Designing a minibinder against a bacterial cupin

The target is a bacterial cupin domain-containing protein, or possibly one domain of it.

Target sequence: MKTAAAQMNVSAAHACHGGTGSLVCREVHGDYTRPEAGIKFVHDDVLPPGASIGEHRHDGDEEFYYILEGSGEMTLDDETVAVQAGDFCFTRSGHRHSLRNTGTLPLRLLVVCAKN

Starting sequence of the 93-residue binder: GEVQEMLKNYRKRYEEFRAKADEEKREVLDSIHENLETFVKLYEKSVAEKDEDDFDDEEEEEIEKQVKFYMAMSLEAMENILENDPDDKKDRH

The target's site runs across strands bearing Val10, Ala12, Val24 and Val46, out to loops bearing Pro48, Pro49, Leu105 and Pro106, and into a region lined by His17, His43, Asp45 and His56. The binder meets it with its second and third helices and its C-terminal tail. All structures and binding effects here are computed, not measured, and may be mistaken. Each mutant alters the binder and is compared with the current lead, initially the starting design.

What does p.Glu76Ser/p.Ala77Ile do? Predicted binding is greatly reduced. In the lead, binder Glu76 forms a salt bridge with target Arg26, and binder Ala77 lies against target Val10 and Ser11. Serine cannot supply the charge and isoleucine may crowd the strand, but the mutant has no reliable placement to confirm either idea.

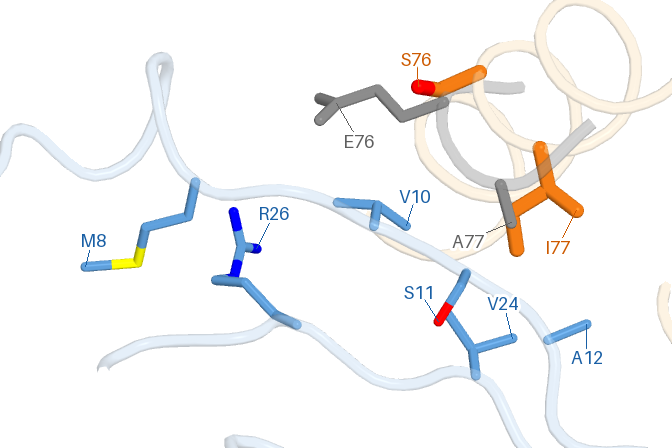
p.Glu76Ser/p.Ala77Ile near target Val10, Ser11 and Arg26, with old side chains gray, new ones orange and target residues blue. Each close-up shows one of several predicted models, with close polar atoms joined by dashes; the discussion ignores those that don't recur across predictions.

How does p.Phe39Asn/p.Glu76Leu/p.Asn80Ala fare? It is predicted to weaken binding, and its position on the target is uncertain. Binder Phe39 covers target Leu105 and Pro106, a greasy patch that probably suits asparagine poorly. The other substitutions remove the groups that bond to target Arg26 and Asn9.

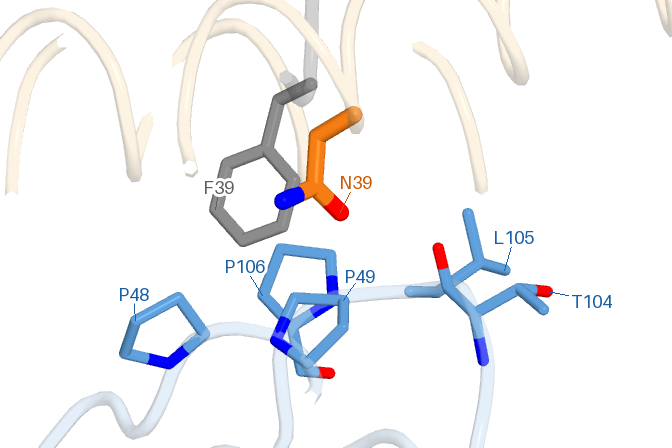
p.Phe39Asn beside target Leu105 and Pro106.

What follows from p.Tyr70Trp/p.Ala77Gly/p.Asp91Asn? Predicted binding is reduced, with no dependable model of the complex. Binder Tyr70 rests on target Val24, Val46 and Pro48, where tryptophan might fit awkwardly. Glycine can loosen a helix, and asparagine removes a charge beside target His17.

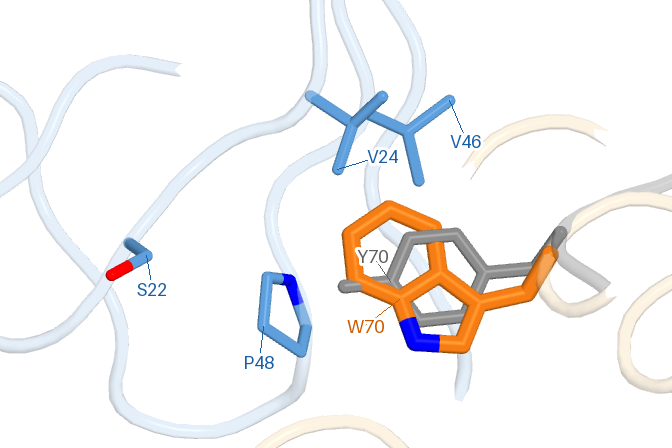
p.Tyr70Trp among target Val24, Val46 and Pro48.

What about p.Tyr70Asp/p.Asn80His/p.Ile81Val? This mutant is predicted to weaken binding and docks ambiguously. Aspartate would bring a charge onto the nonpolar target patch that binder Tyr70 covers, a plausible cost. Histidine may also alter the hydrogen bond to target Asn9, while binder Ile81 only grazes target Ala12.

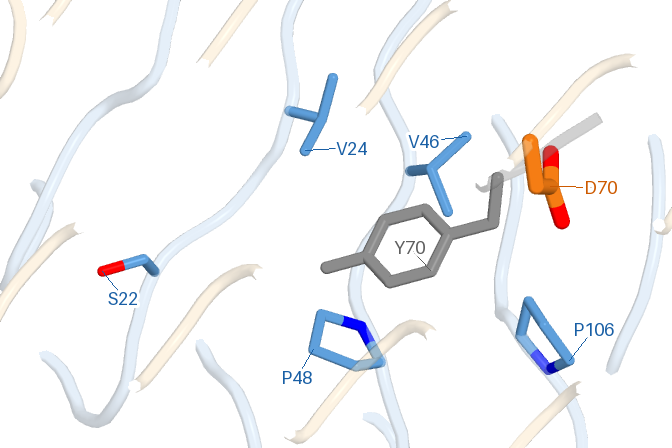
p.Tyr70Asp near target Val24, Val46 and Pro48.

How does the design respond to p.Phe39Arg/p.Ile63Lys? Predicted binding is reduced, and no clear arrangement emerges. Both original binder side chains face target Leu105, the isoleucine only lightly. Positive charges are presumably poor partners for that leucine.

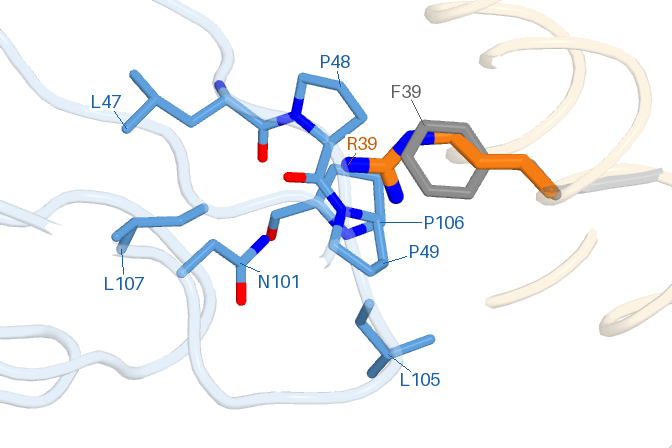
p.Phe39Arg near target Leu105 and Pro106, with the mutant overlaid on the earlier design's pose.

What happens with p.Tyr70Phe/p.Ala77Gly/p.Lys89Arg? Binding is predicted to weaken, and the placement is unresolved. Phenylalanine keeps the binder's ring, and arginine keeps the charge that pairs with target Glu27. Glycine removes the methyl group facing target Val10, but its share of the loss is unknown.

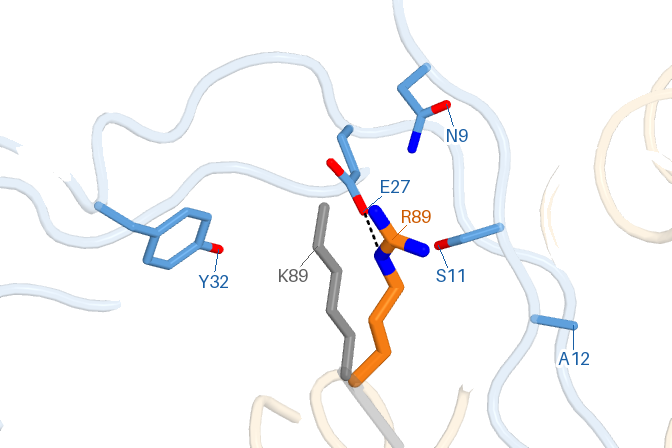
p.Lys89Arg beside target Glu27 and Tyr32.

Where does p.Phe39Gln/p.Ala77Met lead? To greatly reduced predicted binding, without a trustworthy complex. Glutamine puts a polar group where the binder's ring covers target Leu105 and Pro106, and methionine may need more room than target Val10 and Ser11 leave.

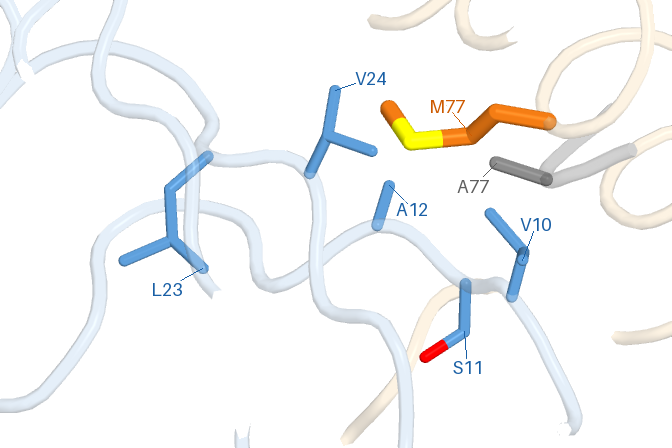
p.Ala77Met against target Val10, Ser11 and Val24.

What is the effect of p.Met73Leu/p.Asn80Tyr/p.Lys89Met? Predicted binding is greatly improved, and this mutant becomes the current lead. Binder Leu73 keeps methionine's contacts with target Val10, Val24 and Val46, but no longer reaches Cys25 or Arg26. Binder Tyr80 trades a hydrogen bond to target Asn9 for packing along Asn9, Val10 and Ser11. Binder Met89 gives up the salt bridge to target Glu27 and settles against Cys25, Glu27 and His43.

The salt bridge from binder Glu76 to target Arg26 also disappears. Better nonpolar packing seems to outweigh the lost polar bonds, though no single substitution can be credited.

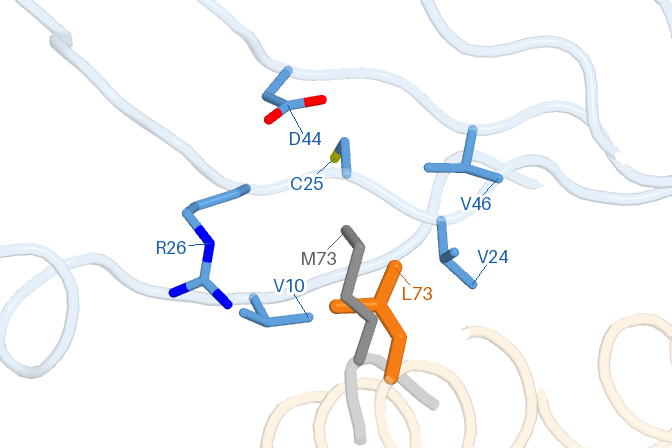
p.Met73Leu among target Val10, Val24 and Val46.

How does p.Leu73Met/p.Glu76Tyr/p.Arg92Lys compare? It is predicted to weaken binding sharply, leaving the docking in doubt. Methionine undoes part of the previous change, and tyrosine adds bulk beside target Val10. Lysine lacks the flat guanidinium of binder Arg92, which may help that residue lie against target Tyr32 and Phe41.

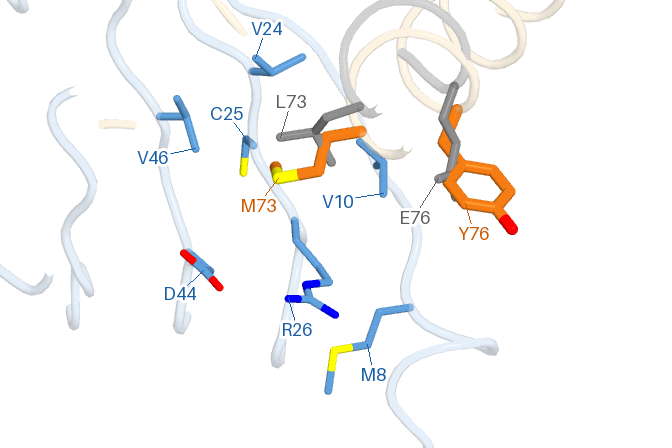
p.Leu73Met/p.Glu76Tyr near target Val10, Val24 and Arg26.

What comes of p.Ile63Leu/p.Phe69Tyr/p.Tyr70Phe? Predicted binding is greatly reduced, with no convincing placement. These substitutions reshape the binder's contact with target Leu105, add a hydroxyl near target Val46 and Arg108, and remove one near target Pro48. The old contacts do not explain so large a loss.

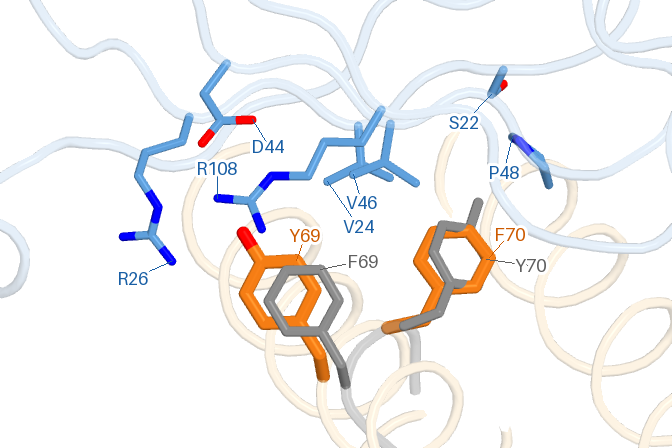
p.Phe69Tyr/p.Tyr70Phe near target Val46, Pro48 and Arg108.

And p.Gln66Glu/p.Ala77Gly? Binding is predicted to weaken greatly, and the complex is poorly defined. Binder Gln66 lies by target Pro106; in the starting model, target Glu69 is also near this helix and could repel an added negative charge. Glycine removes the side chain now nestled among target Val10, Ser11 and Val24.

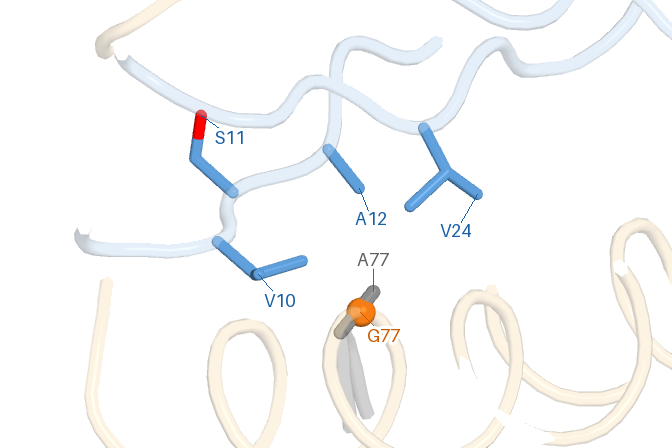
p.Ala77Gly facing target Val10, Ser11 and Val24.

What does p.Phe39Met/p.Ile63Trp/p.Met89Lys change? Predicted binding is reduced. Binder Met39 keeps target Pro49 and Pro106 but lets go of Leu105, which binder Trp63 touches as isoleucine did. Binder Lys89 regains the salt bridge to target Glu27 while losing Cys25 and His43. The restored charge pair apparently does not offset the other changes.

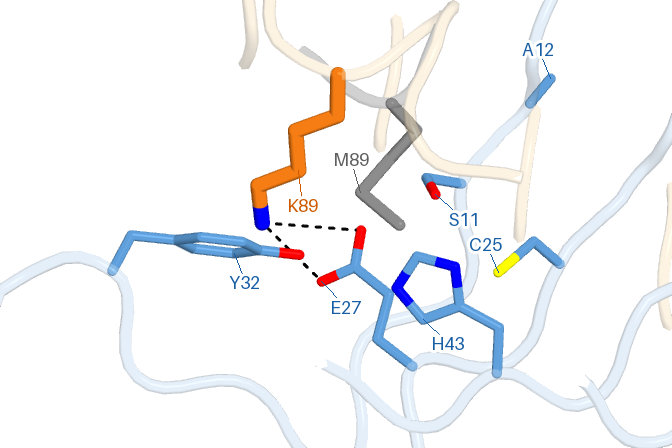
p.Met89Lys near target Cys25, Glu27 and His43.

How does p.Ser31Thr/p.Ile32Thr/p.Leu42Phe turn out? It is predicted to weaken binding severely and finds no reliable position. Binder Ser31 hydrogen bonds to target His14 and Ser22, an arrangement that an extra methyl might disturb. Binder Ile32 becomes smaller and more polar over target Ala12, and binder Leu42 grows beside target Pro49 and Thr104.

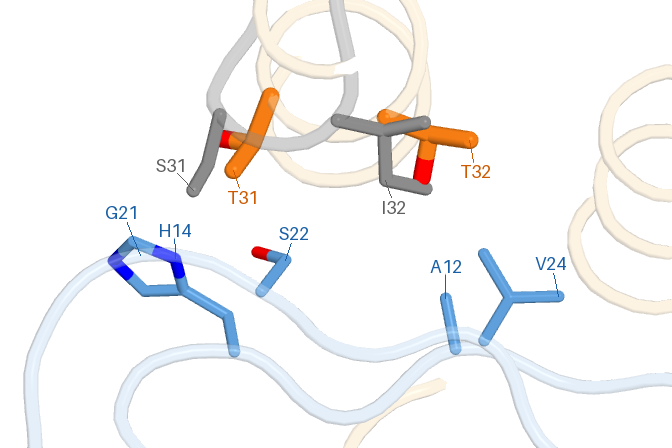
p.Ser31Thr/p.Ile32Thr near target Ala12, His14 and Ser22.

What results from p.Ser31Tyr/p.Ala77Phe/p.Asp91Tyr? Predicted binding is greatly reduced, and the binding mode is unclear. Rings replace small binder side chains beside target His14, Val10 and His17, respectively. Crowding is a likely cause, though it cannot be assigned to one position.

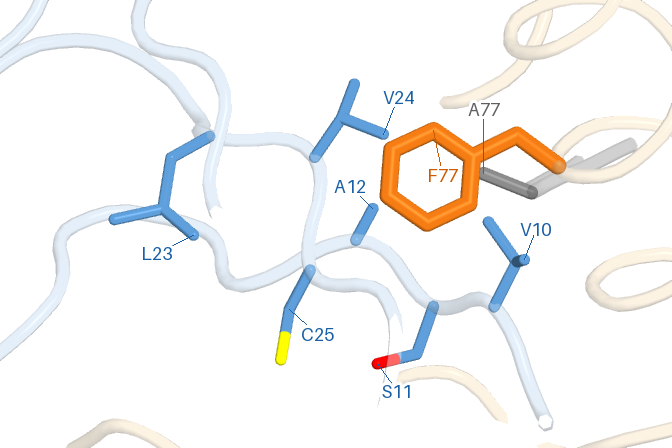
p.Ala77Phe near target Val10, Ser11 and Val24.

What happens with p.Asn35Gly/p.Phe69Trp? This pair is predicted to strengthen binding and becomes the current lead. Binder Trp69 lies against target Val46 and Arg108, which phenylalanine only brushed; its broader ring plausibly fills the gap. Binder Gly35 loses asparagine's hydrogen bond to the backbone of target Ser22 and most of its contact with Pro48, but binder Ser31 picks up a bond to that backbone. Binder Met89 shifts from target Cys25 toward Tyr32. Either substitution, or both, could supply the gain.

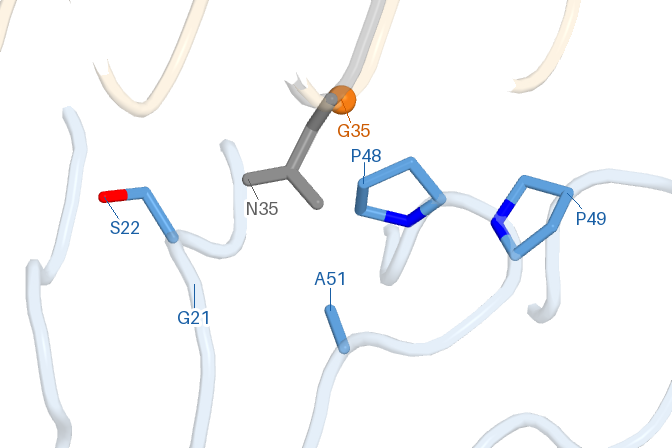
p.Asn35Gly beside target Ser22 and Pro48.

How does p.Tyr80Arg/p.Asp91Glu fare? Predicted binding is reduced. Binder Arg80 hydrogen bonds to target Asn9 and the Met8 backbone, but leaves Ser11. Binder Glu91 holds no lasting contact, whereas the shorter aspartate bonds to target His17. Salt bridges form to target Arg26 and Glu27, yet packing on target Val10 and Val24 thins, which may matter more.

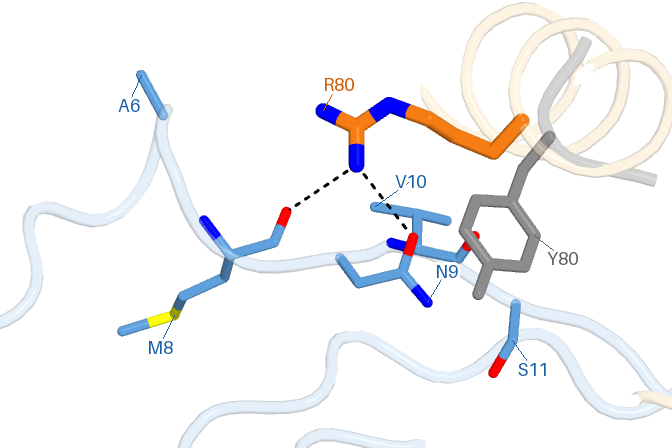
p.Tyr80Arg along target Met8, Asn9 and Val10.

What about p.Phe39His/p.Ala77Val? Binding is predicted to weaken greatly. Binder His39 keeps target Leu105 and Pro106 but loses Pro49. Binder Val77 adds target Ala12 to its neighbors, while binder Ile32 loses that residue and binder Ser31 loses a hydrogen bond to target Ser22. The extra bulk may push the second helix out of place.

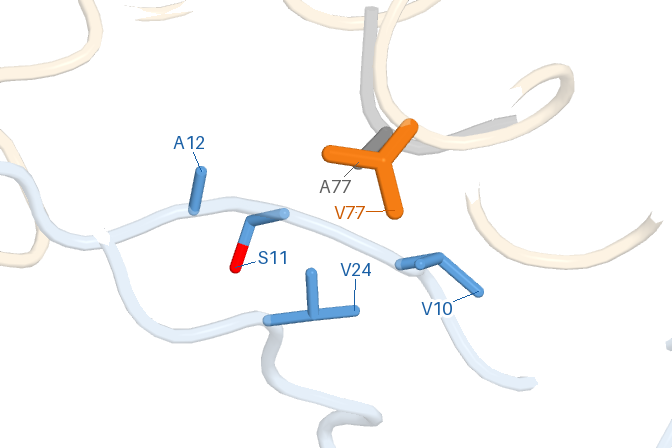
p.Ala77Val against target Val10, Ser11, Ala12 and Val24.

What does p.Ile32Ser/p.Gly35Met do? Predicted binding is reduced. Binder Met35 reaches target Gly21, Pro48, Gly50 and Ala51, but binder Ser32 only skims target Ala12, which isoleucine covered. Binder Ala77 also loses target Val24, and binder Lys90 its bond to the target His14 backbone. The new contacts seem not to repay these losses.

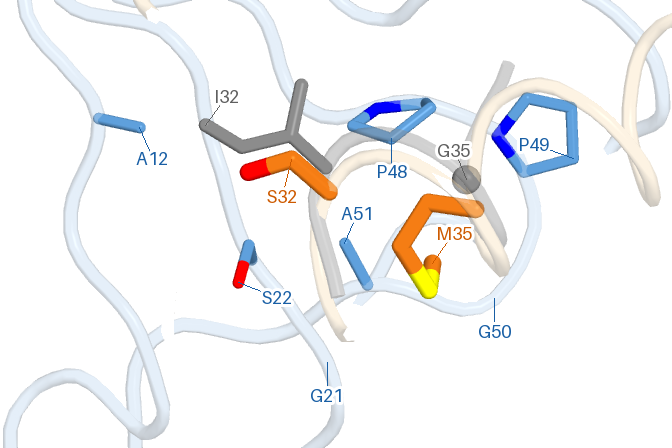
p.Ile32Ser/p.Gly35Met near target Ala12, Gly21 and Pro48.

Which design is best overall? It is the one carrying p.Asn35Gly/p.Phe69Trp/p.Met73Leu/p.Asn80Tyr/p.Lys89Met, with greatly improved predicted binding over the start and a confidently modelled interface.

Final sequence: GEVQEMLKNYRKRYEEFRAKADEEKREVLDSIHEGLETFVKLYEKSVAEKDEDDFDDEEEEEIEKQVKWYMALSLEAMEYILENDPDDMKDRH

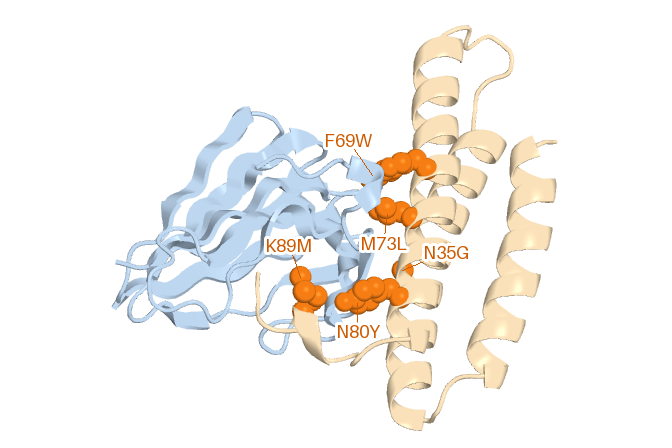
The whole final complex, with the target pale blue, the binder pale orange and side chains that differ from the start as orange spheres.

What does this target want from a binder? The predictions favor close nonpolar packing across its strands: binder Trp69 on target Val46 and Arg108, binder Tyr70 and Leu73 over the target's valines, and binder Tyr80 along target Asn9 to Ser11. Binder position 77 appears to need alanine, since every mutant with a larger residue or glycine there loses ground.

On the binder's second helix, they favor a small hydrogen-bonding Ser31, a nonpolar Ile32, Phe39 over the target's proline loops and Leu42 beside it, with glycine accepted at 35. In the tail they favor nonpolar Met89, the short Asp91 at target His17, and Arg92 against target Tyr32 and Phe41. The untested binder His93 reaches deep among target Cys16, His43, Asp45 and His56.

The predictions discourage polar or charged replacements at binder 39, changes to Tyr70, added bulk at 31 or 77, and trading packing for salt bridges. Because every mutant combines substitutions, each preference remains an inference.